# Fitting a minibinder to the surface of WalK

The surface covered by this 93-residue minibinder spanned helices and neighbouring strands of WalK, a cell wall metabolism sensor histidine kinase from Bacillota. It mixed hydrophobic patches with charged side chains, and the binder met it mainly through helices 1 and 4. All structures and effects described here came from structure prediction, and binding was never measured.

Target sequence: MVTFRLIEENDKYIIYWYFPEGKEECGHGVIIIDKQKEEISTTQLAPGDFSRVVSPDELNEMRNSVNNMRKVEGDPELTEEEWPSAKEEITIAFFADHAVSKILEGYNSGEILGNGMVAWY

Starting binder: GEEERLNITKEDLEIIKERIRKNFKDPKIAEALIKYVTYKYEAEKAGYPSAILEEDYSLVKEYFKDKEIREEFYLILFLIINIKIRIKRKIKQ

Predicted starting complex, target first:
Amino acid sequence: MVTFRLIEENDKYIIYWYFPEGKEECGHGVIIIDKQKEEISTTQLAPGDFSRVVSPDELNEMRNSVNNMRKVEGDPELTEEEWPSAKEEITIAFFADHAVSKILEGYNSGEILGNGMVAWY
Amino acid sequence: GEEERLNITKEDLEIIKERIRKNFKDPKIAEALIKYVTYKYEAEKAGYPSAILEEDYSLVKEYFKDKEIREEFYLILFLIINIKIRIKRKIKQ
């Protein structure tokens, strides 16, 4: 699981700290919404988080696997809007990205979450 | 601890299973993890209580005492979840 809390909001930025497994004693990571660019990003990886670089080939292989299953079932293929073909690698952060998703869901609904928690496995 | 639903599709499940088979060389571990994630998916889809999942999780709990097994399983599961999060990462106007 991951926890997060609002540190600062101003006219340009919304700044969160996040904590893998809720362990605030271990230190924090940083997630920032840039209101001007309309982007959310992890600017500092938390202690105890993990990152992985995923190649465009790996991303597109997964996309192709979904499309193959859809073809067998007679369903339409994924559109580029639903799941864009990858042209470059991405970096995923295993705890941060769950906090990002929750924060982004709130922001897109017009809410600036003061804190939160996401649990999965 | 609190657990969130996997919230994955059937296609996502098949990708996760395929990666478990590739990344875990011991077939007993791979089959246990595949059973666990498949059962969790089916229980969530059918609305079954978590108690059924707890019994099947007992075997996975023993394997999860090994940090390397636990972290590798989380890497596989989180890969799919994180890709979906990243695809939806654009802020809507």
């Amino acid at each position: 699981m991951v926890t997060f809390r609002l540190i600062e909001e101003n006219d340009k930025y919304i700044i969160y700290w996040y904590f893998p497994e809720g362990k605030e004693e271990c230190g924090h990571g940083v997630i920032i919404i840039d209101k001007q660019k309309e982007e959310i990003s992890t600017t500092q990886l938390a202690p105890g988080d993990f990152s992985r670089v995923v190649s465009p080939d790996e991303l597109n292989e997964m996309r192709n696997s979904v499309n193959n299953m859809r073809k067998v079932e007679g369903d339409p293929e994924l559109t580029e809007e639903e799941w864009p073909s990858a042209k470059e690698e991405i970096t995923i952060a295993f705890f941060a990205d769950h906090a990002v998703s929750k924060i982004l869901e709130g922001y897109n609904s017009g809410e600036i979450l003061g804190n939160g928690m996401v649990a999965w496995y | 601890g609190e657990e969130e639903r996997l919230n994955i599709t059937k296609e996502d499940l098949e990708i996760i299973k395929e990666r478990i088979r590739k990344n875990f060389k011991d077939p007993k571990i791979a089959e246990a993890l595949i059973k666990y994630v498949t059962y969790k998916y089916e229980a969530e889809k059918a609305g079954y209580p978590s108690a059924i999942l707890e019994e099947d999780y007992s075997l996975v709990k023993e394997y999860f005492k090994d940090k390397e097994i636990r972290e590798e399983f989380y890497l596989i599961l989180f890969l799919i979840i994180n890709i979906k999060i990243r695809i939806k990462r654009k802020i809507k106007q």

Each mutant was made from the current lead, the best design up to that point, and compared with it.

## Helix 4 beside the target's His98

I85N put a small amide in place of the binder's Ile85, which lay against the target's Asp97, His98 and Ser101. The predicted effect was neutral, and the starting design remained the current lead. Asn85 found no lasting partner, while the binder's Tyr74, Leu75 and Phe78 picked up contacts that may have offset the loss.

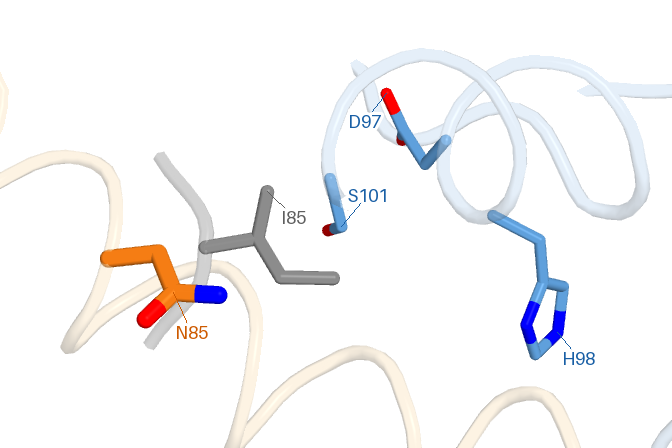
I85N beside the target's Asp97, His98 and Ser101, with the old side chain gray, the new one orange and target residues blue. The close-ups each come from a single predicted structure, whose polar contacts are dashed; the description keeps to bonds found in a majority of the models.

One helical turn earlier, I81F enlarged the binder's Ile81, which rested on the target's His98. This mutant ranked lower and was dropped. It could not be placed on WalK with confidence, so crowding by the rigid ring was only a possible explanation.

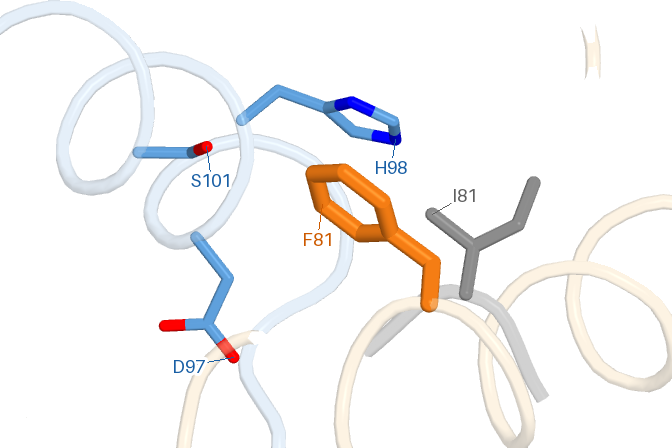
I81F with the target's Asp97, His98 and Ser101.

## Helix 1 opposite the target's Ser65

I15W introduced a bulky indole at the binder's Ile15, which touched the target's Ser65. It underperformed in silico, and isoleucine stayed. No reliable binding arrangement emerged; tryptophan may have been too large for the space between the helices.

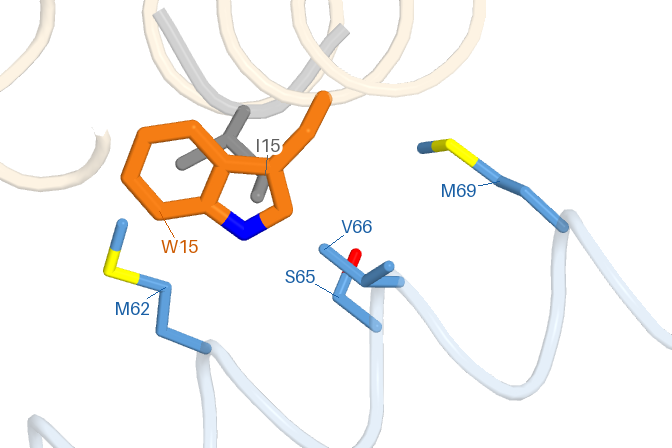
I15W with the target's Met62, Ser65, Val66 and Met69.

The binder's Glu18 only grazed the same serine, and E18Y exchanged its carboxylate for a phenol ring. The predicted effect was negative, so the replacement was discarded. The modelled complex was again too uncertain to supply a reason.

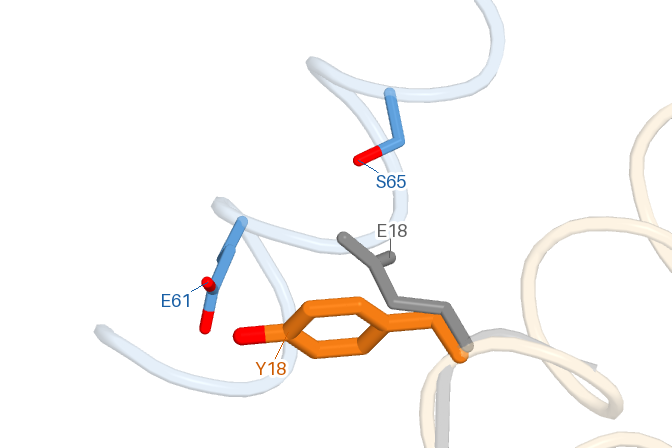
E18Y, laid onto the earlier design's pose, with the target's Glu61 and Ser65.

## The middle of helix 4

F78T substituted small, polar threonine for the binder's Phe78, whose ring met the target's Phe94 and Trp120. The mutant outperformed the starting design in silico and became the current lead. Thr78 still touched Phe94 and also reached the target's Asp97, where a hydroxyl was plausibly a better neighbour than a phenyl ring. On helix 1, Ile15 gained contact with the target's Trp83, Glu18 a hydrogen bond to Ser65, and Arg19 a salt bridge to Glu61. Removing bulk may thus have let the whole binder settle differently.

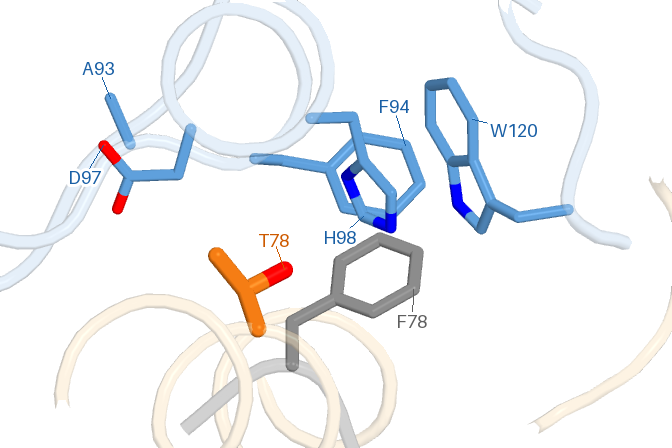
F78T among the target's Phe94, Asp97, His98 and Trp120.

## Charged side chains along helix 1

E11N shortened and neutralized the binder's Glu11, which lay across the target's Val66 and Met69 and formed a salt bridge with Arg70. It ranked lower than the current lead and was set aside. Asn11 hardly reached those residues, and a new hydrogen bond from the binder's Thr78 to the target's His98 apparently could not compensate.

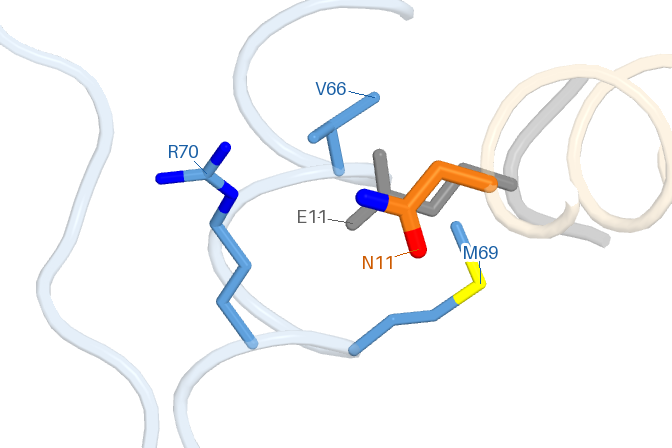
E11N facing the target's Val66, Met69 and Arg70.

R19Y placed an aromatic ring at the binder's Arg19, which touched the target's Met62 and paired with the charges of Glu58 and Glu61. The mutant underperformed in silico and was not kept. Tyr19 stayed against Met62 and hydrogen-bonded to the backbone of Glu58, but the stiff ring seemingly offered too little in return for the salt bridges.

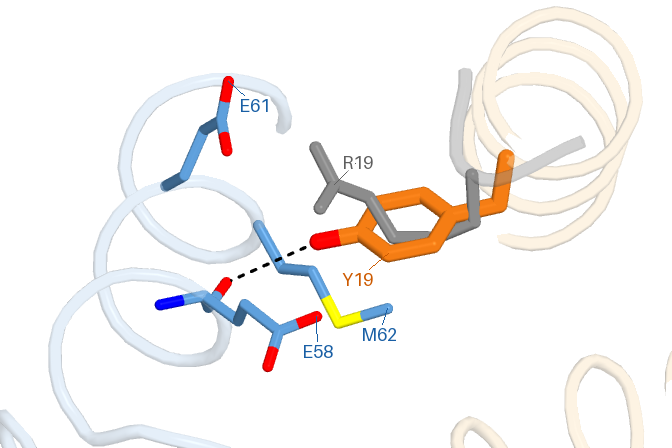
R19Y with the target's Glu58, Glu61 and Met62.

## The target's aromatic patch

On helix 4, Y74I removed the ring of Tyr74, which sat among the target's Phe50, Phe94 and Tyr121. The ranking was essentially unchanged, and tyrosine was retained. Ile74 touched only Phe94. Other contacts came and went, with the binder's Leu6 and Leu77 reaching the target's Trp120, so gains and losses may have cancelled.

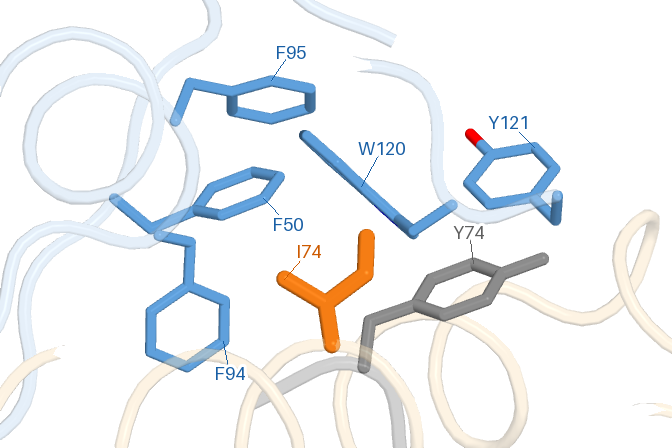
Y74I near the target's Phe50, Phe94, Trp120 and Tyr121.

## Around the target's Met62

R19Q put a neutral amide at the binder's Arg19, still lying on the target's Met62 and salt-bridged to Glu58 and Glu61. The predicted effect was positive, making F78T/R19Q the current lead. Gln19 kept the Met62 contact and hydrogen-bonded to the target's Arg52, while the binder's Lys10 gained contact with Met69. Glutamine can accept a hydrogen bond from an arginine, which another arginine would tend to repel. Since tyrosine had also removed the charge, the benefit probably depended on the slim, flexible amide.

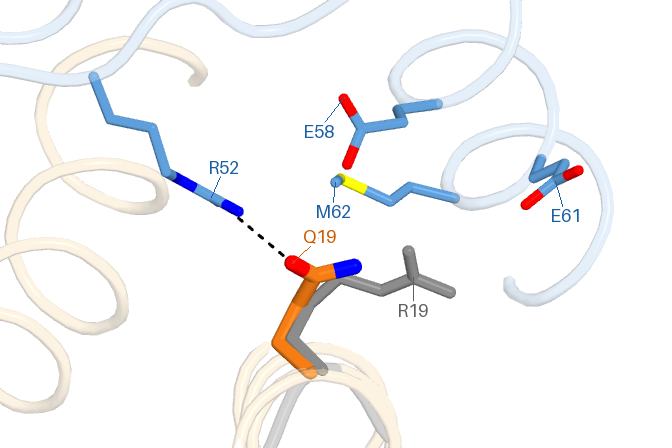
R19Q with the target's Arg52, Glu58, Glu61 and Met62.

## Helix 4 near the target's Ile92 and Asp97

N82Y enlarged the binder's Asn82, which touched the target's Ile92 and hydrogen-bonded to Asp97. This mutant ranked higher, and F78T/R19Q/N82Y was carried forward. Tyr82 lay over the target's Ile90 and Ile92, a hydrophobic strand surface well suited to a ring. Meanwhile the binder's Arg86 left Ile90 to engage the target's Ile40 backbone and Asp97. Both the packing and this exchange of partners may have contributed.

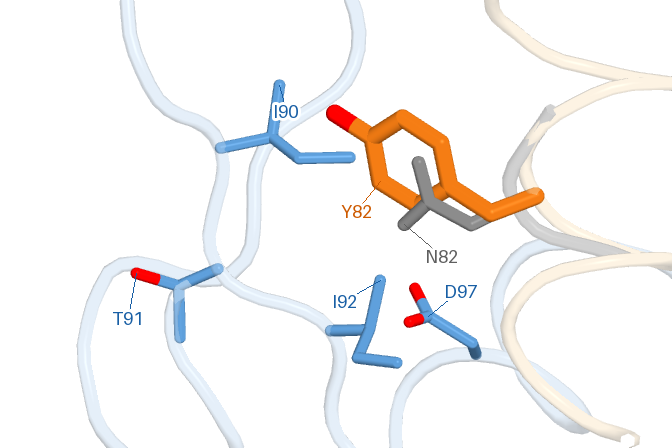
N82Y with the target's Ile90, Thr91, Ile92 and Asp97.

R86K preserved the positive charge of the binder's Arg86, now hydrogen-bonded to the target's Ile40 and salt-bridged to Asp97. It performed about equally in silico, leaving the current lead in place. Lys86 kept the packing and backbone hydrogen bond at Ile40 without the salt bridge, suggesting that the bridge was dispensable.

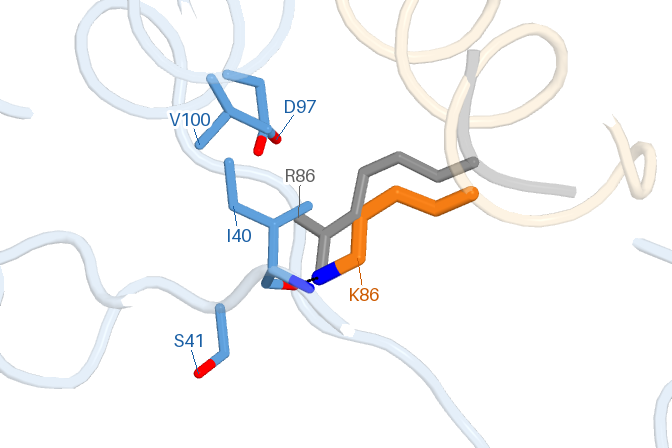
R86K near the target's Ile40, Ser41, Asp97 and Val100.

## Helix 4 opposite the target's Arg52

The binder's Glu72 formed a salt bridge with the target's Arg52, and E72Q removed its charge while keeping its size. The mutant ranked far lower and was rejected. Gln72 held no stable contact, and the binder shifted, its Lys10 losing the target's Met69 and Glu73. The acid may have helped orient the whole binder.

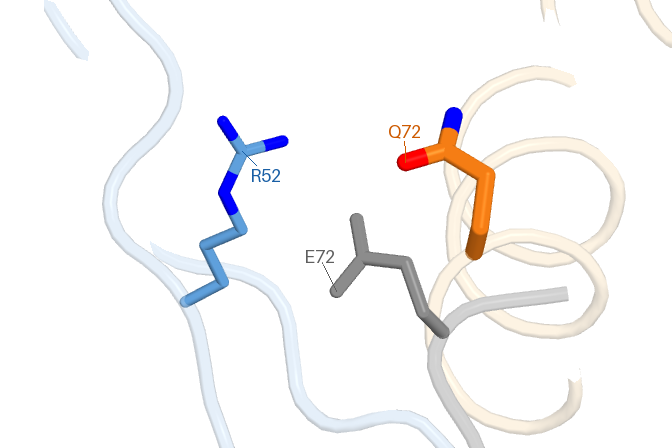
E72Q opposite the target's Arg52.

E72D kept the charge of that same Arg52 partner but shortened it by one carbon. The predicted effect was negligible, and glutamate stayed. Asp72 also lacked a persistent contact, and the binder's Lys22 lost its salt bridge to the target's Glu58. Together, these mutants suggested that negative charge, which acts over a distance, mattered more here than direct pairing.

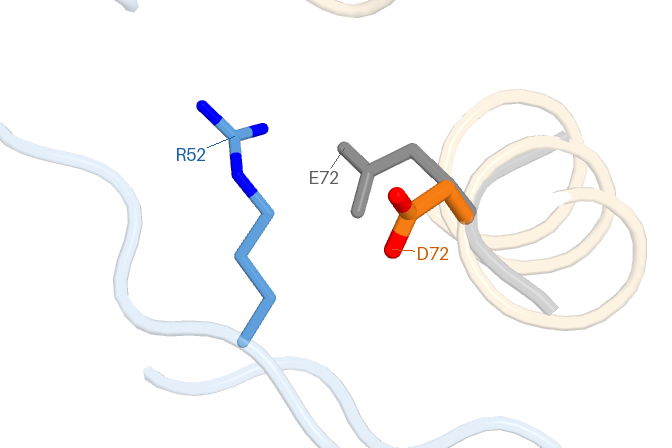
E72D opposite the target's Arg52.

## The loop after helix 4

R89I brought a branched hydrophobic side chain to the binder's Arg89, which leaned on the target's Pro84 and shared a backbone-to-backbone hydrogen bond with Glu82. It underperformed in silico and was not adopted. Ile89 lost those contacts and merely brushed the target's Asn108. Side chains influence backbone shape, so the replacement may have redirected the loop.

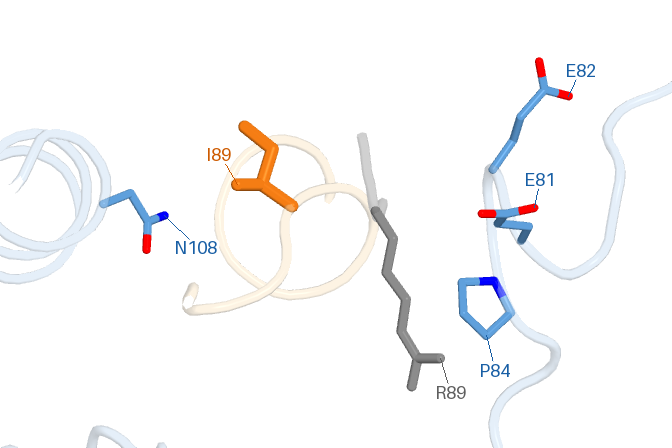
R89I with the target's Glu81, Glu82, Pro84 and Asn108.

## Helix 1 beside the target's Arg70

E11K reversed the charge of the binder's Glu11, which contacted the target's Val66 and Met69 and paired with Arg70. The predicted effect was strongly negative, and the current lead stood. Lys11 sat close to Arg70, where repulsion was likely. The binder moved, separating its Lys10 from the target's Met69 and Glu73, and its Ile15 from Met62.

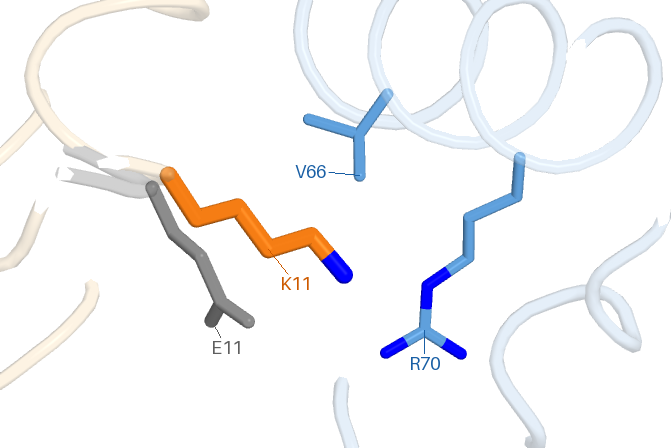
E11K, with the old binder laid onto the new pose, near the target's Val66 and Arg70.

E11M gave the same position, over the target's Val66, Met69 and Arg70, an uncharged chain of similar length. This mutant ranked far lower and was also discarded. Met11 preserved the packing but could form no salt bridge, and the same Lys10 and Ile15 contacts disappeared. Every replacement tried here had removed the negative charge, making that the likeliest shared cause.

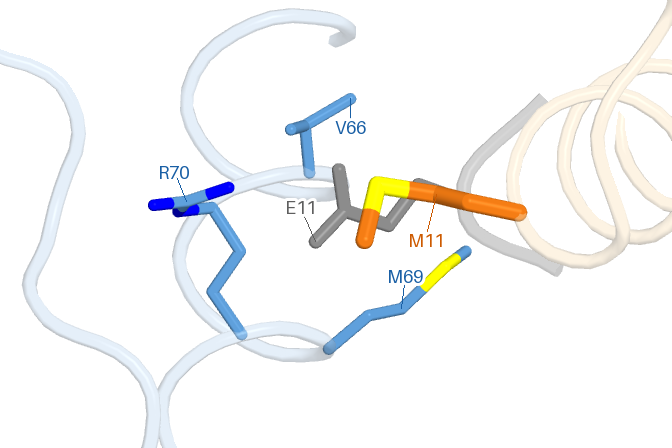
E11M with the target's Val66, Met69 and Arg70.

## The interface as a whole

The best design was F78T/R19Q/N82Y, which ranked far higher than the start and had a confidently predicted interface.

Final binder: GEEERLNITKEDLEIIKEQIRKNFKDPKIAEALIKYVTYKYEAEKAGYPSAILEEDYSLVKEYFKDKEIREEFYLILTLIIYIKIRIKRKIKQ

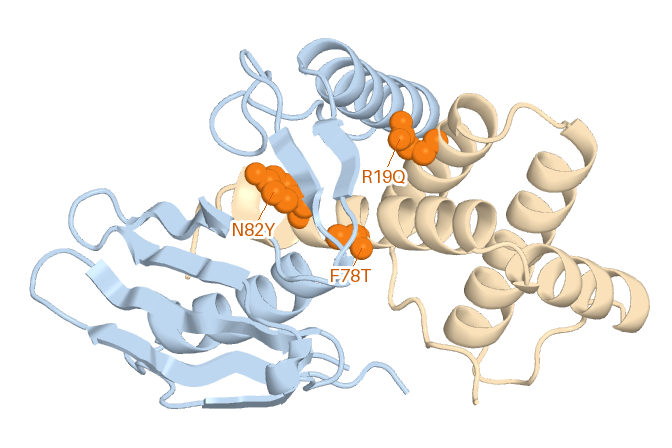
The final complex, with the target pale blue, the binder pale orange and the side chains that differ from the start as orange spheres.

The predictions favored a binder with acids at positions 11 and 72, facing the target's Arg70 and Arg52. They also favored a neutral amide at binder position 19 for Arg52, a small polar side chain at 78 beside Phe94 and Asp97, and an aromatic ring at 82 over Ile90 and Ile92. Binder positions 74, 85 and 86 tolerated the replacements tried.

The changes to avoid, by the same predictions, were removing either negative charge, introducing aromatic bulk at binder positions 15, 18, 19 or 81, and exchanging the loop's Arg89 for isoleucine.